# Reading a minibinder's interface with IFT25

The target is the intraflagellar transport protein 25 (IFT25) homolog from Elasmobranchii, the sharks and rays, or possibly one domain of it. Its binding site consists mostly of loops, with aromatic side chains set among acidic ones.

Target sequence: MKQDFGLTVAGTQVVLAASGDEKHPPENIIDGNSETFWITTGMFPQEFILSFANLIKISSVKIHCYNVHSLSIEKSVARDPIDFEPLTNSELERSEEQLQMEEFTQVGTSATHLRFLIKSGFDHFVSIHKVTVEGTEENA

Starting binder sequence: SLRNKSPKERERQERILREVKEITRKAKEAQLSLAEEVAQEGYPSPEEAREELHRRFDKEKPKLNQ

Predicted starting complex, target first:
Amino acid sequence: MKQDFGLTVAGTQVVLAASGDEKHPPENIIDGNSETFWITTGMFPQEFILSFANLIKISSVKIHCYNVHSLSIEKSVARDPIDFEPLTNSELERSEEQLQMEEFTQVGTSATHLRFLIKSGFDHFVSIHKVTVEGTEENA
Amino acid sequence: SLRNKSPKERERQERILREVKEITRKAKEAQLSLAEEVAQEGYPSPEEAREELHRRFDKEKPKLNQ
Repeated sequence: MKQDFGLTVAGTQVVLAASGDEKHPPENIIDGNSETFWITTGMFPQEFILSFANLIKISSVKIHCYNVHSLSIEKSVARDPIDFEPLTNSELERSEEQLQMEEFTQVGTSATHLRFLIKSGFDHFVSIHKVTVEGTEENA
Repeated sequence: SLRNKSPKERERQERILREVKEITRKAKEAQLSLAEEVAQEGYPSPEEAREELHRRFDKEKPKLNQ
């Protein structure tokens, strides 16, 4: 029974974001609304951390964004957002007239937190429009 | 990918991107203005100048008109 854990209604929170402005806050990443976004307001690197309500087994991660070049995703199974280890790295292609979409399938790992580290962009600031995390809950 | 996008979905994405681009332009102009101030004051190394710019940008973060 896979579901999307990239949603506030699934009990997920953004527990850290490196910057933001009050009209485009990091919670927009997981509000389920593809018209909202978080936009960075600081220098690279930038990051945000998702905290799931429970341990989940992740099958895929999808991100819709703009201006992102170098992205790393890390995971943790700790109760607090600590002890992150690498999950994947990607260099997204420049896209001037469309949102970028990057999908990581066959992930097959368990996590309580995902850390998204944006190392560089195609401009000074990037926007994150939606993160989808497909998976299943493990042990409550 | 733009395959299978309806005219309405394409218009929605274009509107969102125009907003993102405008916000980015305004924020970038503010960052460049701060960078010019730091450069005029002179610092011993590029790293020190960058650290000062980060400190000022965080403290004097421009209000994005949103």

The binder's first helix lies across target F37, Y66 and F125 and forms salt bridges with target E35, E97 and D123. Its second helix meets the target loop carrying T41 and M43.

All structures and outcomes here are computational predictions, not measurements. Each variant is built on and compared with the baseline, the best design so far.

## The first helix and the chain ends

What does Q13->L do in the first helix? Computed binding goes down. The glutamine only grazes target L99, and with leucine the binder cannot be placed reliably, so the contacts leave the loss unexplained.

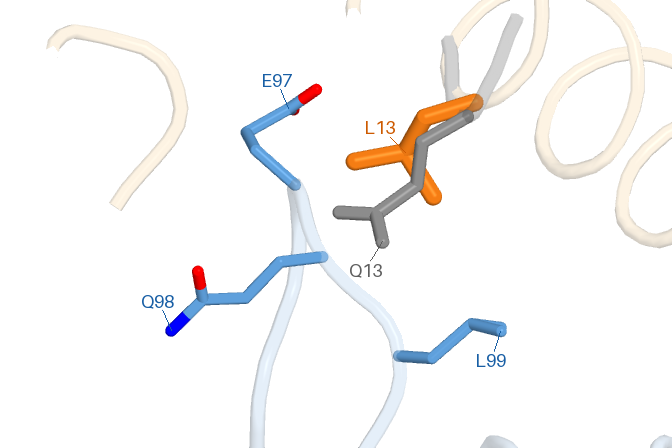
Q13->L beside target E97, Q98 and L99, with the old side chain gray, the new one orange and target residues blue. The close-ups each come from a single predicted structure, whose polar contacts are dashed; a bond that most other predictions lack is treated as absent in the text.

How does Q31->N fare, farther along that helix? Predicted affinity decreases. The glutamine hydrogen-bonds to target H124. Asparagine offers the same amide on a shorter arm and may lack the reach, though the variant gives no dependable pose to confirm this.

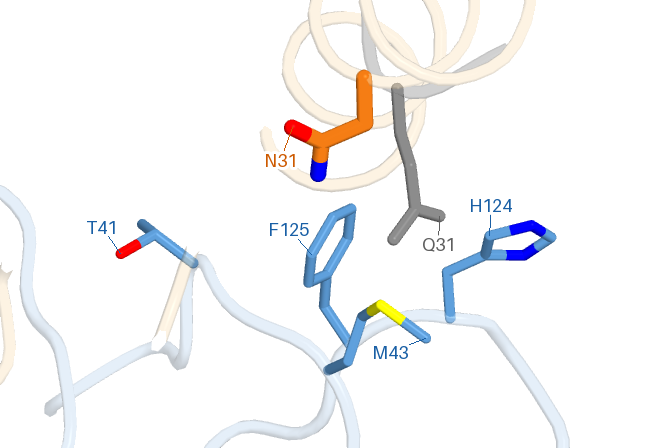
Q31->N with target T41, M43, H124 and F125.

What follows from pairing T24->Y with Q31->T in the first helix? The pair is predicted to impair binding severely. Binder T24 only brushes target I39, D123 and F125, while binder Q31 bonds to target H124. Tyrosine may crowd the interface, or threonine may fall short at 31, but the new pose is uncertain and the effects cannot be separated.

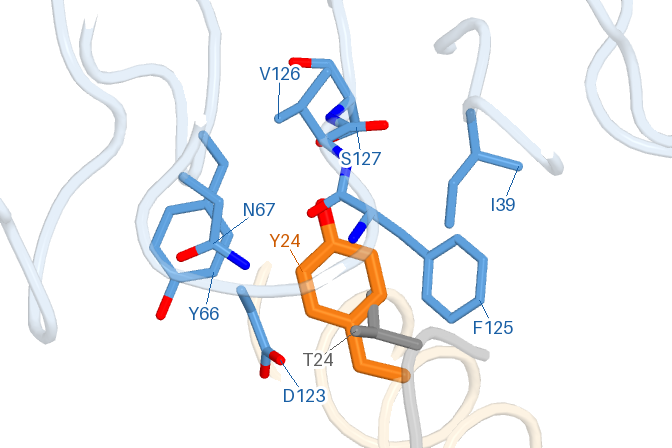
T24->Y among target I39, Y66, D123 and F125.

Does Q66->D, at the binder's C-terminus, matter? It does: computed binding goes down. This loop glutamine has no lasting target contact, and the variant's placement is unresolved. Repulsion from target D21 is conceivable, but no contact shows it.

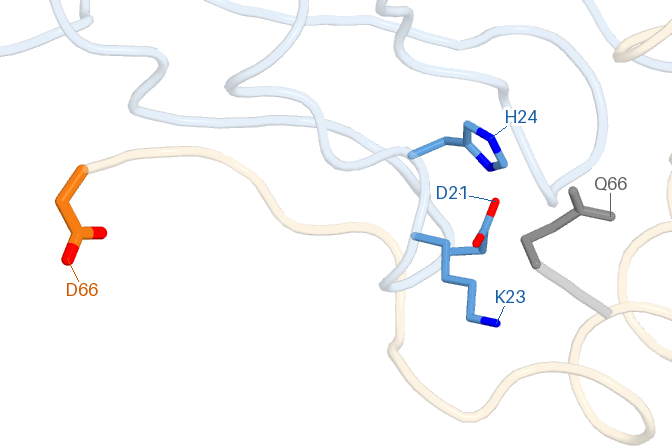
Q66->D laid onto the earlier design's pose, with target D21, K23 and H24.

What about L2->N in the N-terminal loop with E19->W in the first helix? Predicted affinity decreases sharply. Binder L2 has no stable partner, whereas E19 hydrogen-bonds to target H24 and rests against target F37. Replacing that polar contact with a bulky ring is a plausible cause, although the mutations come together and yield no trustworthy pose. The starting design remains the baseline.

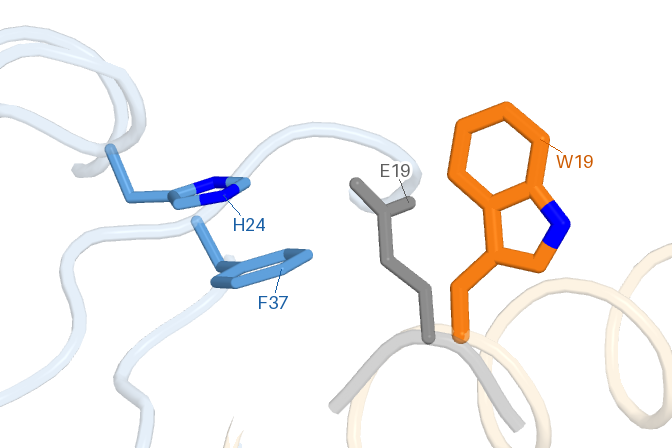
E19->W beside target H24 and F37.

## Along the first helix's binding face

How does the binder respond to Q13->E with A27->H? Computed binding goes up, and both mutations enter the baseline. Where glutamine hardly reached the target, E13 lies against target Q98 and L99 and hydrogen-bonds to the L99 backbone, a suitable partner for a carboxylate. Binder H27 keeps alanine's contact with target F125, extends to target T41 and D21, and hydrogen-bonds to D21. Binder Q31 meanwhile loses its bond to target H124. Either mutation, or both, could supply the gain.

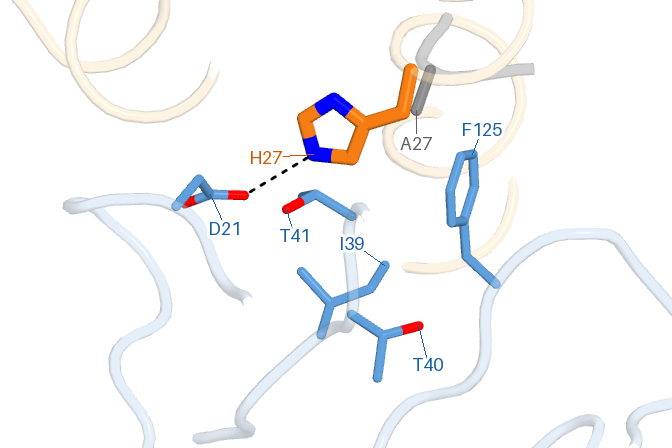
A27->H with target D21, T41 and F125.

What is the effect of E13->P? It is predicted to impair binding, so E13 stays. The packing against target Q98 and L99 disappears along with the backbone hydrogen bond. Proline also lacks the amide hydrogen that a helix uses, so local distortion may contribute.

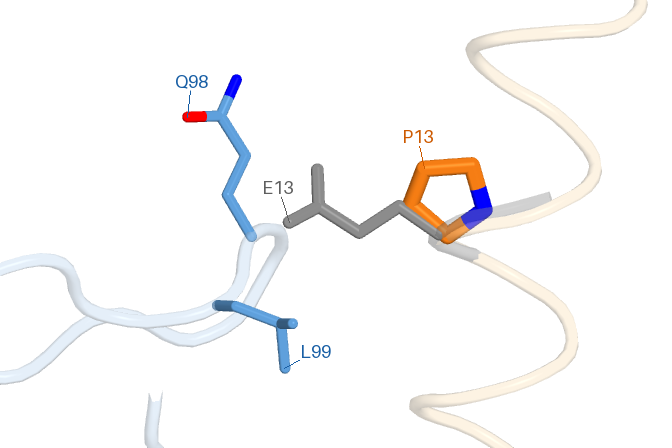
E13->P beside target Q98 and L99.

Where does K28->L lead? Predicted affinity is about the same, and the baseline keeps lysine. Leucine still touches target H124 but gives up target F125 and the salt bridge to target D123. Elsewhere, binder T24 gains contact with target F125 and binder Q31 bonds to the backbone of target T41, while binder F57 leaves target T41 and G42. These gains and losses may cancel.

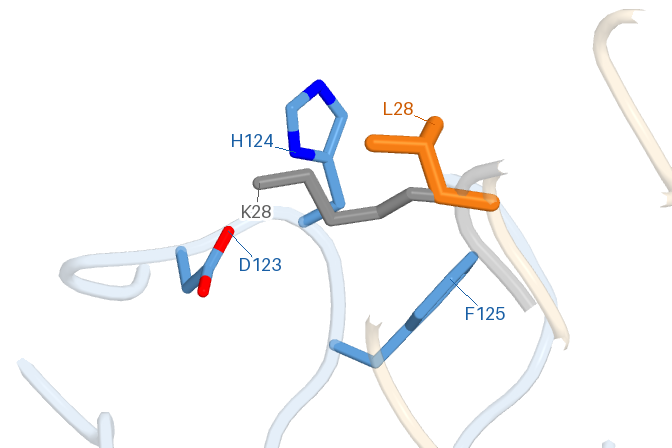
K28->L with target D123, H124 and F125.

What happens when L2->A accompanies E13->F? Computed binding holds roughly level, and neither is kept. Alanine loses the contact that binder L2 makes with target M101 in this baseline. Phenylalanine forfeits glutamate's hydrogen bond but lies against target S34 and L99. Its broad ring may make up the difference, which suggests the bond is replaceable.

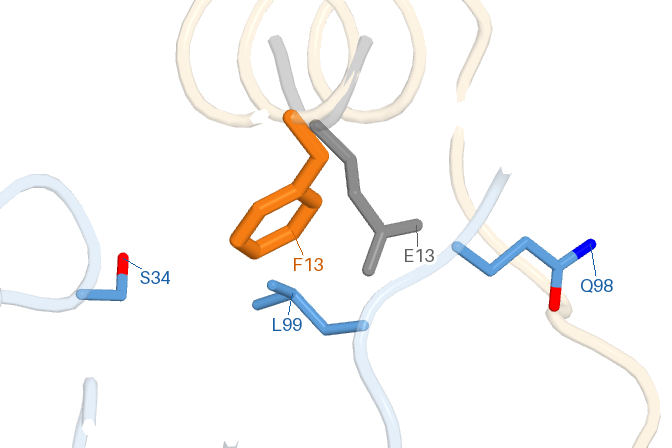
E13->F with target S34, Q98 and L99.

How do R12->E and V20->A fare together? Computed binding goes down steeply, and the baseline stands. Binder R12 forms a salt bridge with target E35, whereas glutamate puts two negative charges close together. At binder position 20, alanine keeps valine's contact with target F37 but no longer reaches target S127. Repulsion and looser central packing are both reasonable explanations, and this variant isolates neither.

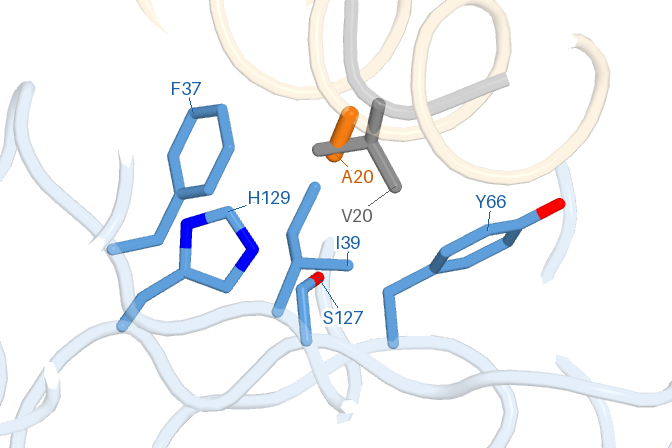
V20->A among target F37, I39, Y66 and S127.

And if the mutations are R12->K and R15->K? Predicted affinity barely moves, so the arginines stay. Both form salt bridges with target E35. In the variant, binder K12 maintains its bridge while K15 has no consistent partner, suggesting that one positive charge engaging this glutamate can suffice.

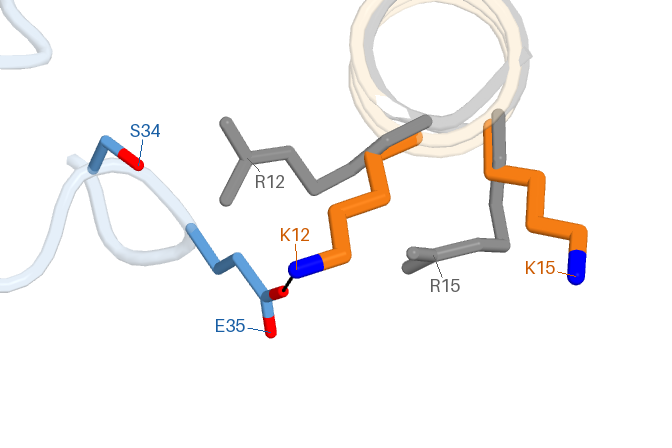
R12->K and R15->K beside target S34 and E35.

## Both helices and the surrounding target loops

What does K61->V do in the second helix? Predicted affinity increases greatly, and V61 joins the baseline. Lysine lies against target S19 and T41, and valine against target D21 and T41. Binder N65 now hydrogen-bonds to target D21 and touches target K23, and binder Q31 regains its bond to target H124, while binder H27 lets go of target D21 and T41. The compact, nonpolar valine may let the second helix settle more favorably, so the benefit could be spread over several residues.

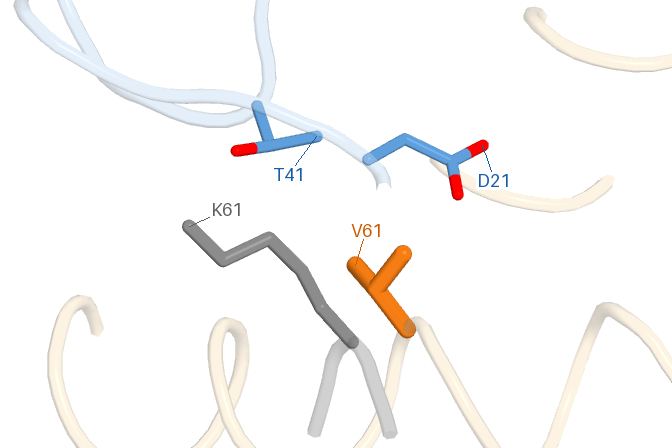
K61->V with target D21 and T41, the old binder laid onto the new pose.

Back in the first helix, what comes of T24->M? Computed binding is essentially unchanged, and threonine stays. Binder T24 touches target D123 in this baseline, whereas flexible methionine reaches target Y66, F125, V126 and S127. Binder V20 shifts from target S127 to Y66, and binder L17 loses target L99. The added bulk seems to redistribute packing without a net benefit.

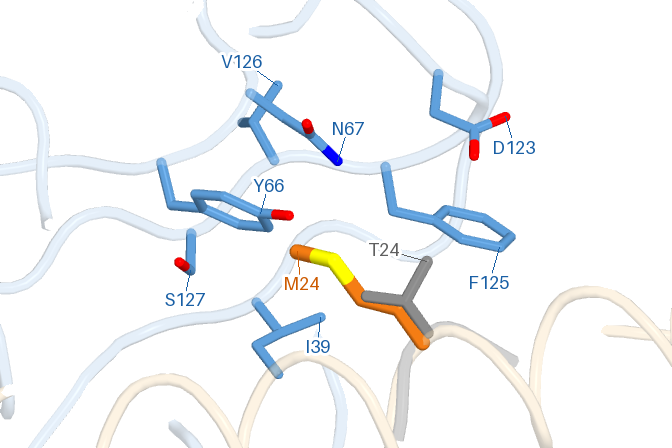
T24->M among target Y66, D123, F125, V126 and S127.

How does Q31->F compare with the baseline? Predicted affinity is similar, and the mutation is not carried forward. The ring sacrifices the hydrogen bond to target H124 but rests against target M43, H124 and F125. Given the loss with asparagine, reaching this patch may matter more than carrying an amide.

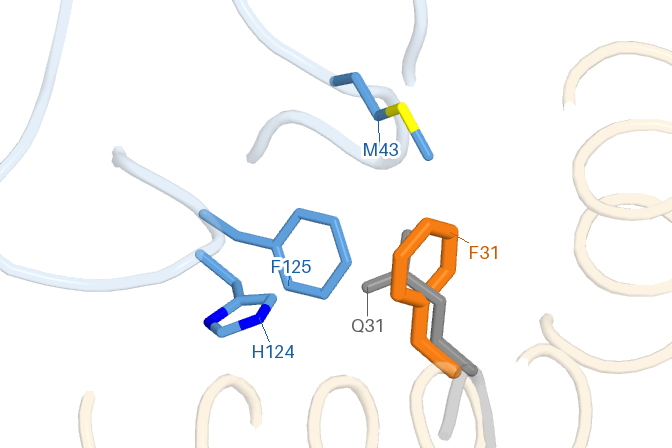
Q31->F with target M43, H124 and F125.

What results from R12->Y with L17->S, both in the first helix? Together they are predicted to impair binding heavily, and both are dropped. Tyrosine cannot reproduce arginine's salt bridge to target E35, and small, polar serine is unlikely to replace leucine's packing against target Y66, E97, Q98 and L99. No reliable bound arrangement emerges, so either explanation remains an inference.

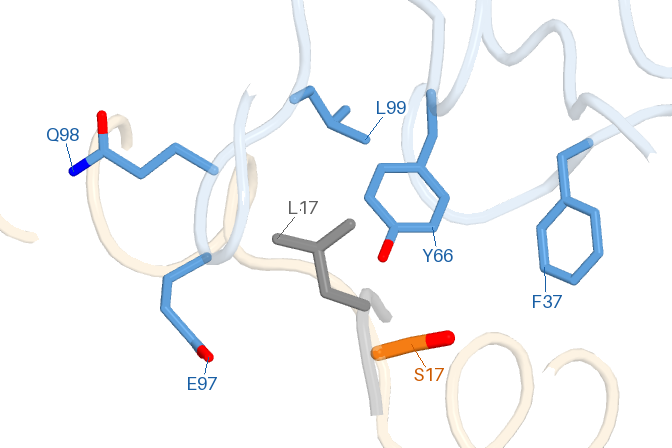
L17->S with target Y66, E97, Q98 and L99.

What does H54->Q do in the second helix? It is predicted to improve binding and becomes part of the baseline. Histidine only skims target G42, whereas glutamine hydrogen-bonds to the backbone of target T41. A flexible amide probably meets this loop's backbone more easily than a rigid ring does.

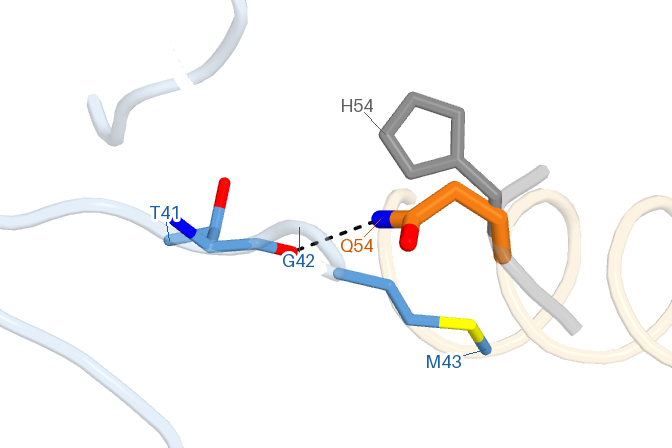
H54->Q beside target T41, G42 and M43.

## The interface as a whole

The best design carries Q13->E, A27->H, H54->Q and K61->V. Its predicted affinity is far above that of the start, and its interface is modelled with confidence.

Final binder sequence: SLRNKSPKEREREERILREVKEITRKHKEAQLSLAEEVAQEGYPSPEEAREELQRRFDKEVPKLNQ

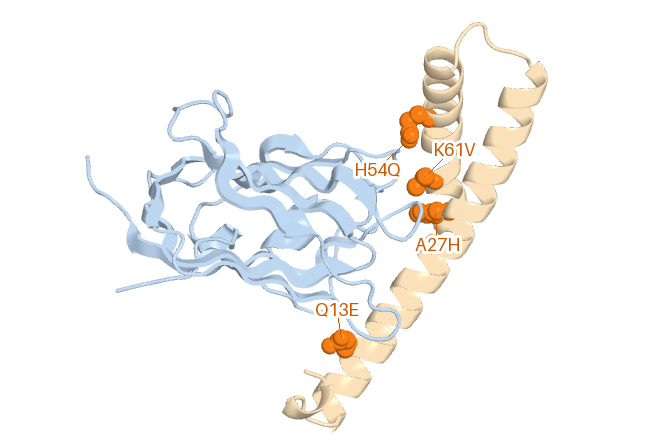
The final complex, with the target pale blue, the binder pale orange and side chains that differ from the start as orange spheres.

The predictions favor a first helix with a nonpolar center: binder I16, V20 and I23 around target F37, and binder L17 against target Y66. Charges flank it, with a positive residue at binder position 12 facing target E35 and binder K21 facing target E97. Binder E13 and H27 are favored as a pair, while position 31 appears to need reach, supplied by glutamine or phenylalanine. Methionine at 24 and leucine at 28 are tolerated without gain.

On the second helix, the clearest predicted preferences are compact valine at 61, against target D21 and T41, and glutamine at 54, bonding to the target T41 backbone. Between them, binder F57 covers target T41 and F125.

The predictions argue against proline or leucine at binder position 13, asparagine at 31 and aspartate at 66. On the weaker evidence of paired mutations, they also discourage removing the positive charge at 12, shrinking L17 or V20, and placing large aromatic rings at 19 or 24.